How does a binder grip a surface that is partly greasy and partly polar? Our target, a bacterial DNA base-flipping protein, offered hydrophobic helical side chains beside charged and polar groups, with loops from both ends of the chain nearby. Burying the hydrocarbon pays, but a polar group stripped of water needs a new partner. Every structure and outcome here was computed, so each is a plausible guess rather than a measurement.

The target: MDNHDSFPQRVYQIVAAIPEGYVTTYGEIAALAGSPRAARQVGGVLKRLPEGSRLPWHRVVNRQGVISLTGPDLQRQRQALLSEGVMVSGDGHIDMLRYRWRY

The starting binder, a nanobody: QVQLVETGGGLVQPGGSLRLSCTASGYSSGVLLTNWVRQAPGKGLEWLSGIIVFIGKTYYVDSVKGRFTISRDNAKNTLYLQMNSLQPDDTAVYFCARSKTLEPSVESIAYWGQGTQVTVSS

Numbering runs sequentially along each chain, not by an antibody scheme. Initially, the binder's CDR1 loop set Tyr27 against target Asp2, and Leu32 against target Gln13 and Ile14. In CDR2, Phe54 lay on target Arg10, Ile14 and Ala33. In CDR3, Leu102 met the target's own Leu32, Trp101 and Tyr103. Each candidate was made from the best design so far, which I'll call the baseline.

The Leu32→Ile and Val53→Ile replacements reduced predicted affinity. Binder Leu32 had rested on target Gln13 and Ile14, and Val53 on target Met1. Both positions stayed hydrophobic, so shape may have mattered, but the candidate could not be placed reliably, and the baseline stood.

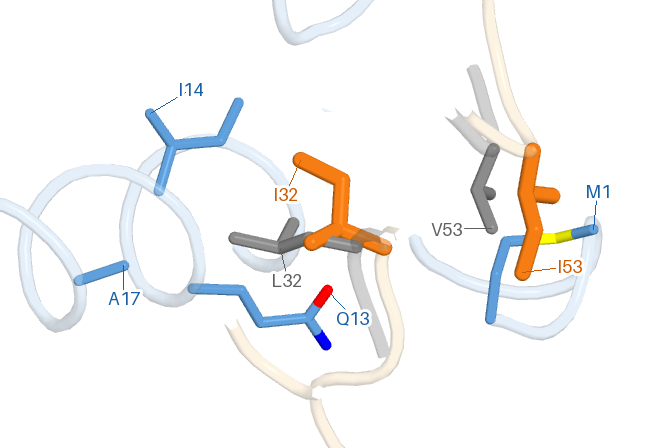
Leu32→Ile and Val53→Ile are overlaid on the baseline pose, with old side chains gray, new ones orange, and target Met1, Gln13, Ile14 and Ala17 blue. In every panel, a dashed line is a polar contact in that particular model; the text counts only contacts that most of the models share.

As for Gly30→Gln with Leu102→Trp, the binder was predicted to bind far worse. Gly30 had only grazed target Gln13, whereas Leu102 had nestled against target Leu32, Trp101 and Tyr103. An indole might crowd that spot, though no dependable pose emerged to show it.

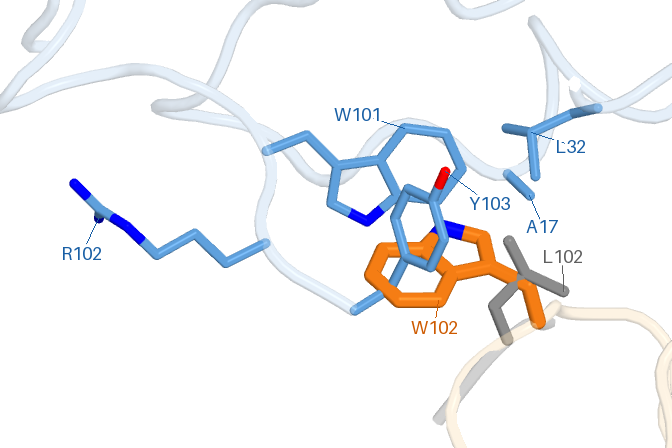
Leu102→Trp is overlaid on the baseline pose near target Leu32, Trp101 and Tyr103.

Against the baseline, Val31→Ile with Ile52→Ser came out worse in predicted binding. Val31 had made no lasting contact, while Ile52 had leaned on target Tyr103. Serine offers that ring little hydrocarbon, a plausible cost, although the new arrangement was uncertain.

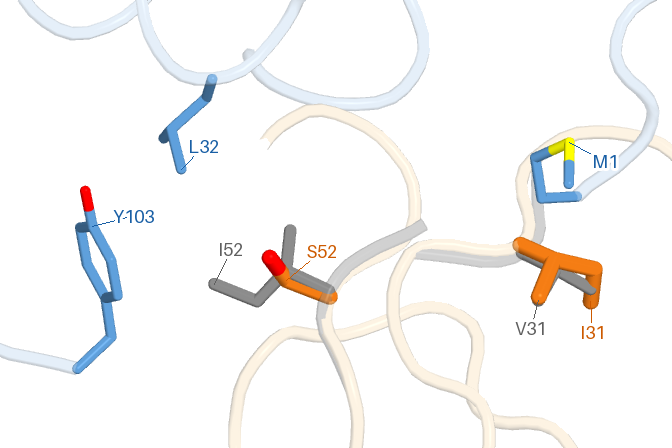
Ile52→Ser and Val31→Ile appear on the baseline pose with target Met1, Leu32 and Tyr103.

With Gly26→Asn, Ser29→Tyr and Leu32→Met, all in CDR1, the binder was expected to hold less strongly. Gly26 had brushed target Asp2, Ser29 had lacked a steady partner, and Leu32 had covered target Gln13 and Ile14. Flexible methionine may have settled there less well, but without a trustworthy pose I can't separate the three.

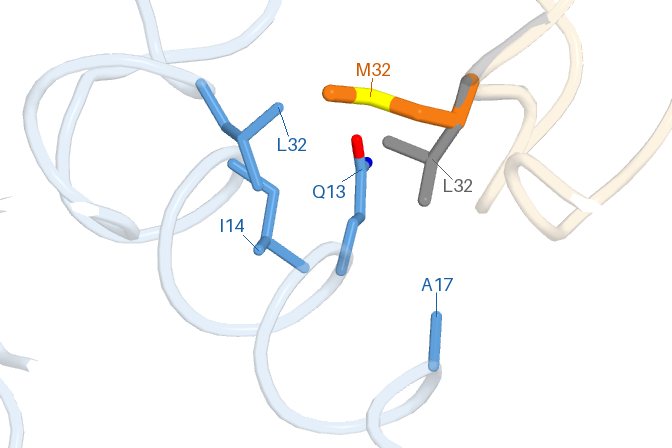
Binder Leu32→Met appears on the baseline pose beside target Gln13, Ile14 and Ala17.

The Ser29→His and Phe54→Ile replacements lowered computed affinity. Of the two original residues, only Phe54 had steadily engaged the target, across Arg10, Ile14 and Ala33. Isoleucine lacks its broad, flat face and perhaps covered the patch poorly, though its contacts remained unresolved.

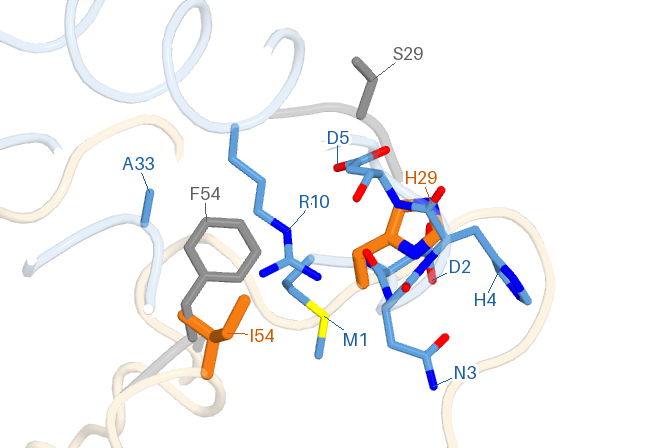
Phe54→Ile and Ser29→His are laid onto the baseline pose with target Asp2, Asp5, Arg10 and Ala33.

As for Val31→Phe with Leu102→Tyr, modelled binding ended up far worse, with no clear placement. Val31 had had no stable partner, while Leu102 had sat against target Leu32, Trp101 and Tyr103. Another aromatic ring at position 102 suggested crowding again, though the phenylalanine could also have disturbed CDR1.

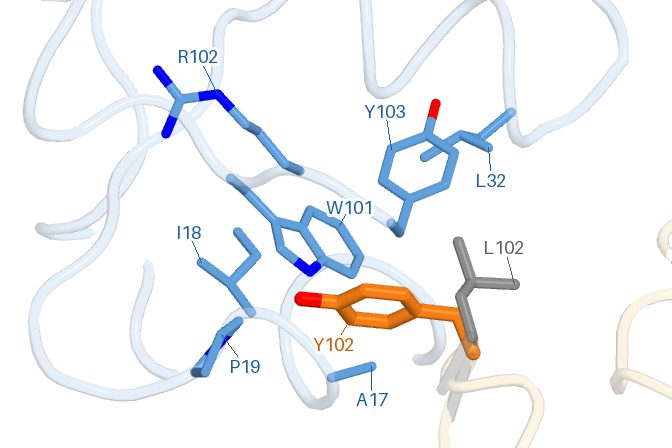
Leu102→Tyr is laid onto the baseline pose among target Ala17, Leu32, Trp101 and Tyr103.

Compared with the baseline, Tyr27→Lys with Val53→Met was predicted to be worse. Tyr27 had lain against target Asp2, and Val53 against target Met1. You might expect lysine to pair with the aspartate, but exposed salt bridges often gain little, and no reliable pose showed one forming.

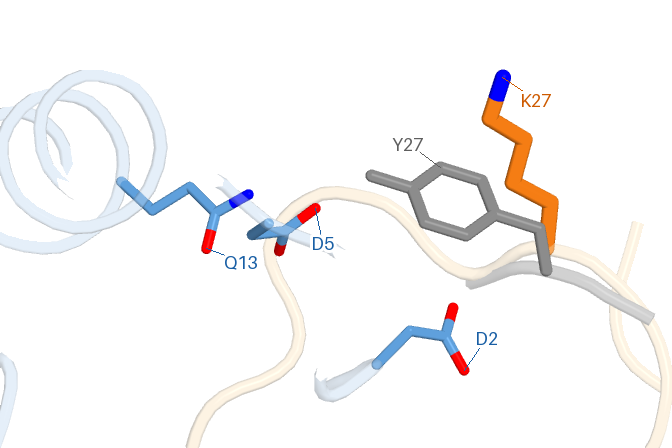
Tyr27→Lys is superimposed on the baseline pose near target Asp2, Asp5 and Gln13.

Given Ile55→Ser and Leu102→Asp, the binder was expected to bind less strongly. Both original side chains had touched target Leu32, with Leu102 also reaching target Trp101 and Tyr103. The new contacts were undetermined, but small polar groups would presumably shed water there for little return.

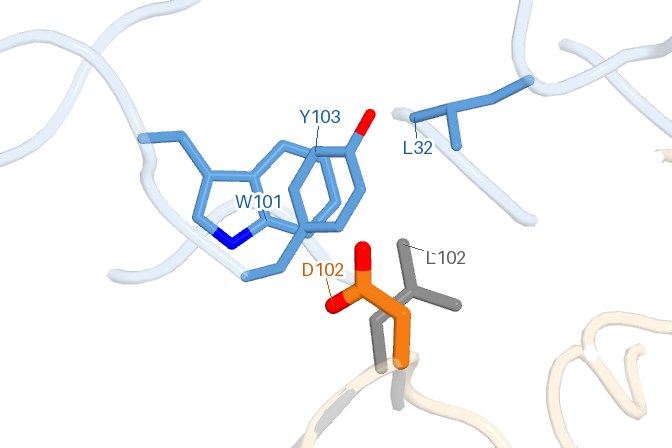
Leu102→Asp is superimposed on the baseline pose beside target Leu32, Trp101 and Tyr103.

The Gly30→His, Ile52→Phe and Arg98→Ile replacements reduced predicted affinity, so the starting design remained the baseline. Gly30 had skimmed target Gln13, Arg98 had skimmed target Met1 and Asp2, and Ile52 had pressed on target Tyr103. With no credible pose for this candidate, the contacts did not explain the loss.

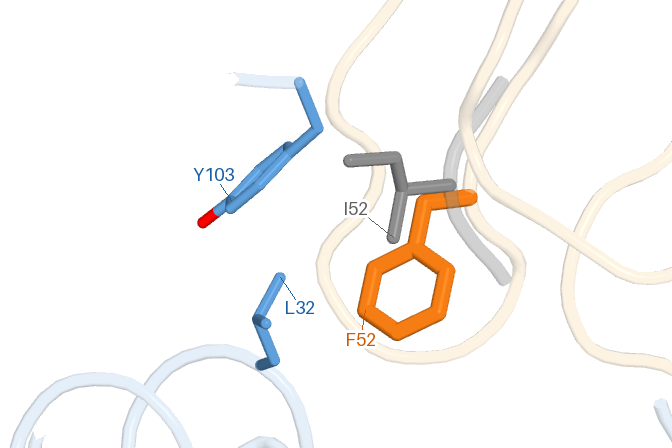
Ile52→Phe is shown on the baseline pose with target Leu32 and Tyr103.

As for Phe54→Tyr with Ile55→Val, the binder was predicted to bind far better. Tyr54 kept the ring's packing against target Arg10 and Ala33, lost that against Ile14, and gained hydrogen bonds to Asp5 and Gln13. Val55 still met target Leu32, as isoleucine had.

Consider what tyrosine offers: a ring for the hydrocarbon, and a hydroxyl that can both donate and accept a hydrogen bond. That seemed the likeliest explanation, although the replacements were not tested separately. Both went into the new baseline.

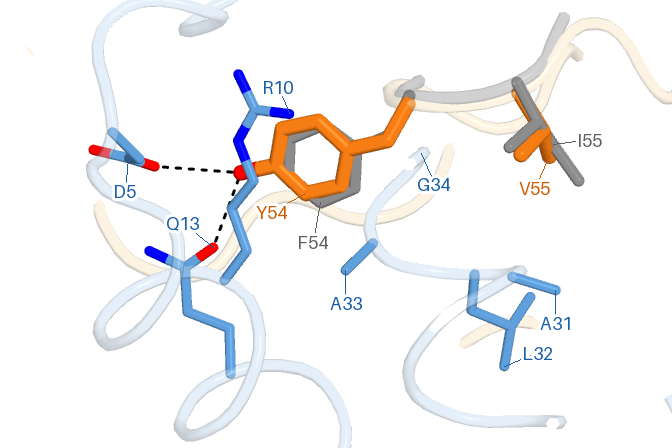
Phe54→Tyr and Ile55→Val are shown with target Asp5, Arg10, Gln13, Leu32 and Ala33.

Against that baseline, Val55→Ile, Tyr59→Phe and Glu103→Arg came out better in predicted binding. The restored Ile55 stayed on target Leu32. Position 59, in CDR2, lost its faint touch on target Tyr103, and binder position 103, in CDR3, had no steady contact with either charge.

Elsewhere, Tyr54 gained packing against target Asp5 and Ile14, while Ile52 eased off target Tyr103. Perhaps the loop sat better, but no single replacement could be credited. All three were carried forward.

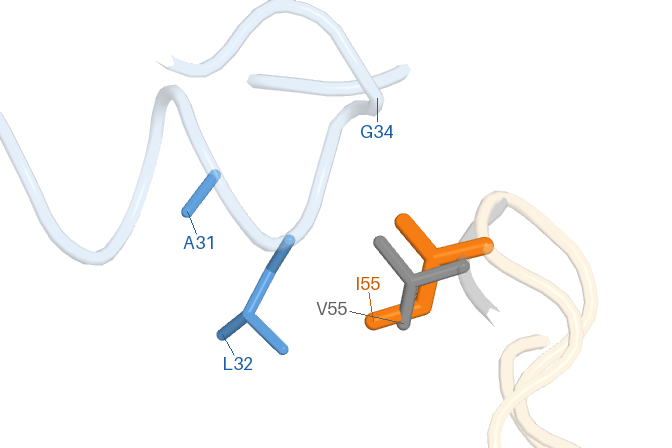
Val55→Ile is shown beside target Ala31, Leu32 and Gly34.

With Thr34→Ser, Gly56→Asn and Arg103→Ser, the binder was expected to bind more strongly. Ser34, a methyl group smaller, still lay against target Met1, and binder positions 56 and 103 had no lasting contact before or after. The new contacts appeared elsewhere: Phe59 settled on target Tyr103, and framework Asn74 hydrogen-bonded to target Asn3. The benefit may therefore have been indirect. This candidate became the baseline.

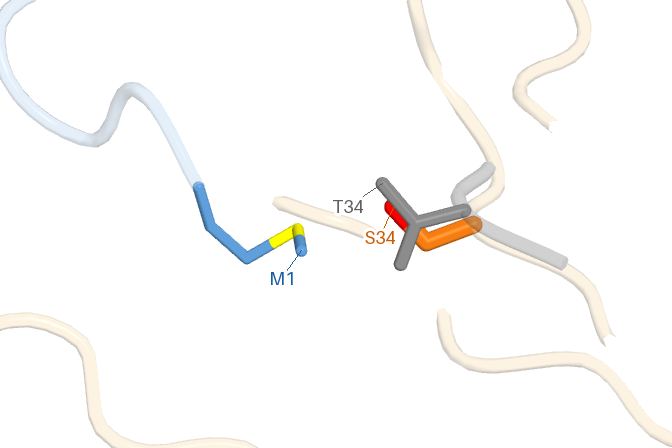
Thr34→Ser is shown next to target Met1.

The Tyr54→Gln and Phe59→Tyr replacements sharply reduced predicted affinity and left the pose unsettled. Tyr54 had bonded to target Asp5 and Gln13 while covering Arg10, Ile14, Leu32 and Ala33, and Phe59 had rested on target Tyr103. Glutamine can form hydrogen bonds, but presumably could not supply the ring's packing.

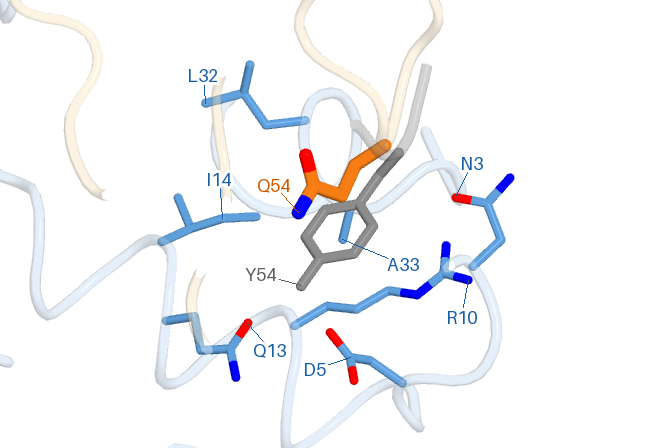
Tyr54→Gln is overlaid on the baseline pose among target Asp5, Arg10, Gln13, Ile14 and Ala33.

As for Ile52→Leu, Tyr54→Val and Leu102→Glu, computed binding ended up far worse. Ile52 had by now only grazed target Leu32 and Tyr103. Valine lacked the ring and hydroxyl of Tyr54, and glutamate brought charge to the hydrophobic spot Leu102 had occupied. Either could have been costly, but there was no secure pose to consult.

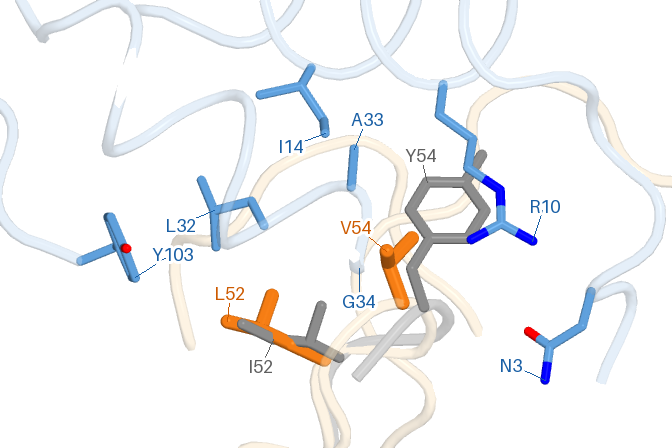
Tyr54→Val and Ile52→Leu appear on the baseline pose with target Arg10, Ile14, Leu32 and Tyr103.

Set against the baseline, Gly30→Phe, Tyr54→Phe and Phe59→Tyr were predicted to be far worse. Here the new contacts could be read. Phe30 packed against target Gln13, which glycine had hardly reached. But Phe54 lost both hydrogen bonds and kept only target Arg10 and Ala33, and Tyr59 merely brushed target Tyr103.

Binder Tyr27, Leu32 and Asn74 also lost their respective contacts with target Asp2, Gln13 and Asn3. This fitted an important role for the Tyr54 hydroxyl, though the bulk at position 30 might also have shifted the binder.

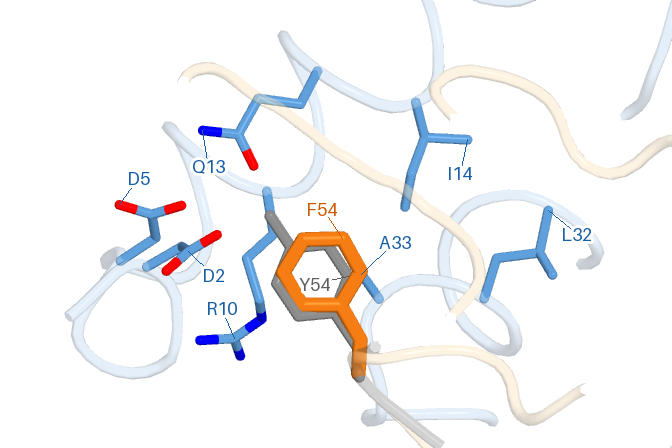
Tyr54→Phe is shown with target Asp5, Arg10, Gln13, Ile14 and Ala33.

Given Gly30→Leu, Ile55→Tyr and Leu102→Ile, the binder was expected to bind much less strongly. Gly30 had lain just within reach of target Gln13, while Ile55 and Leu102 had shared target Leu32. Added bulk or altered branching may have spoiled the fit, but the candidate's placement was too uncertain to say.

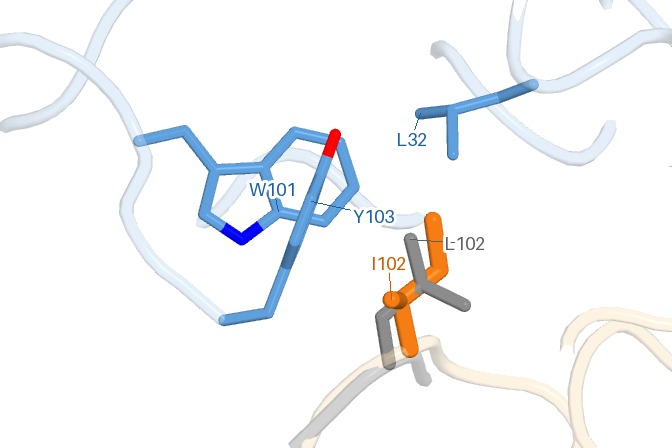
Leu102→Ile is laid onto the baseline pose beside target Leu32, Trp101 and Tyr103.

The Tyr54→Leu and Arg98→Met replacements greatly lowered modelled affinity. Met98, in CDR3, packed against target Met1, which arginine had only skimmed. Leu54, however, retained just target Arg10 and Ala33, with no hydrogen bonds. Once more, Tyr27 left target Asp2 and Asn74 lost its bond to target Asn3, suggesting that Tyr54 had helped hold the wider interface in register.

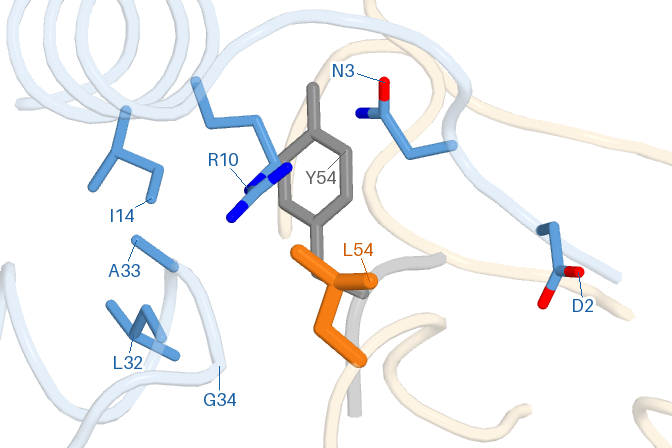
Tyr54→Leu is shown with target Asp2, Asn3, Arg10, Ile14 and Ala33.

As for Val53→Asn, Tyr54→Leu and Lys57→Met, all in CDR2, predicted binding ended up far worse. Val53 and Lys57 had made only glancing contact with target Asn3 and Tyr103, respectively. That made the loss of the Tyr54 ring and hydroxyl the natural suspect, though no firm pose confirmed it.

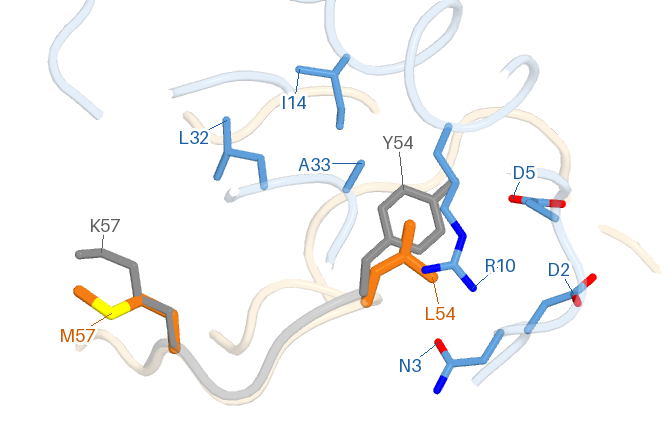
Tyr54→Leu and Lys57→Met are superimposed on the baseline pose with target Asn3, Asp5, Arg10 and Ala33.

The best design overall was thus the baseline established by Thr34→Ser, Gly56→Asn and Arg103→Ser. It was predicted to bind far better than the start, with a confidently modelled interface. Its net replacements were Thr34→Ser, Phe54→Tyr, Gly56→Asn, Tyr59→Phe and Glu103→Ser.

Its sequence: QVQLVETGGGLVQPGGSLRLSCTASGYSSGVLLSNWVRQAPGKGLEWLSGIIVYINKTFYVDSVKGRFTISRDNAKNTLYLQMNSLQPDDTAVYFCARSKTLSPSVESIAYWGQGTQVTVSS

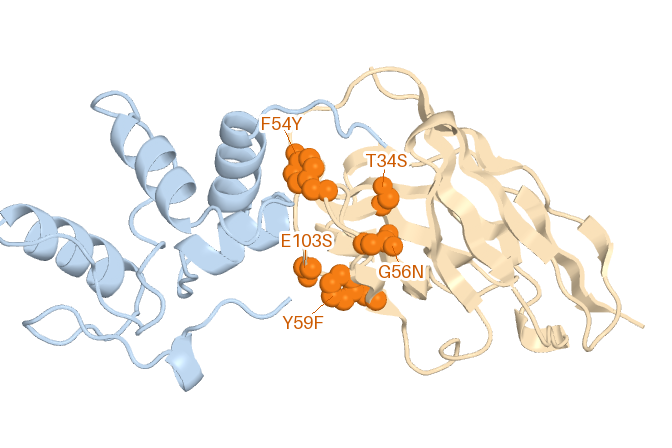
The whole final complex shows the target in pale blue and the binder in pale orange, with side chains that differ from the start as orange spheres.

So what did this target want? Above all, the predictions favored tyrosine at binder position 54, with a ring for target Arg10, Ile14, Leu32 and Ala33 and a hydroxyl for Asp5 and Gln13. They favored hydrophobic partners for the neighboring patch: Leu102 against target Leu32, Trp101 and Tyr103, Ile55 against target Leu32, and Phe59 against target Tyr103. Binder Leu32 covered target Gln13 and Ile14.

At the target's amino terminus, the favored design mixed packing with hydrogen bonds. Tyr27 lay on target Asp2 and bonded to Asp5, and Asn74 bonded to target Asn3. Ser34 and framework Arg72 and Leu79 gathered around target Met1, whose backbone bonded to binder Asn77.

The predictions argued against giving up either the ring or the hydroxyl at position 54, putting aromatic, acidic or differently branched residues at 102, and enlarging Gly30. Because the replacements always came in groups, those cautions remain inferences. What the predictions favored was closely fitted hydrocarbon on the greasy patches, with hydrogen-bonding partners along their polar edge.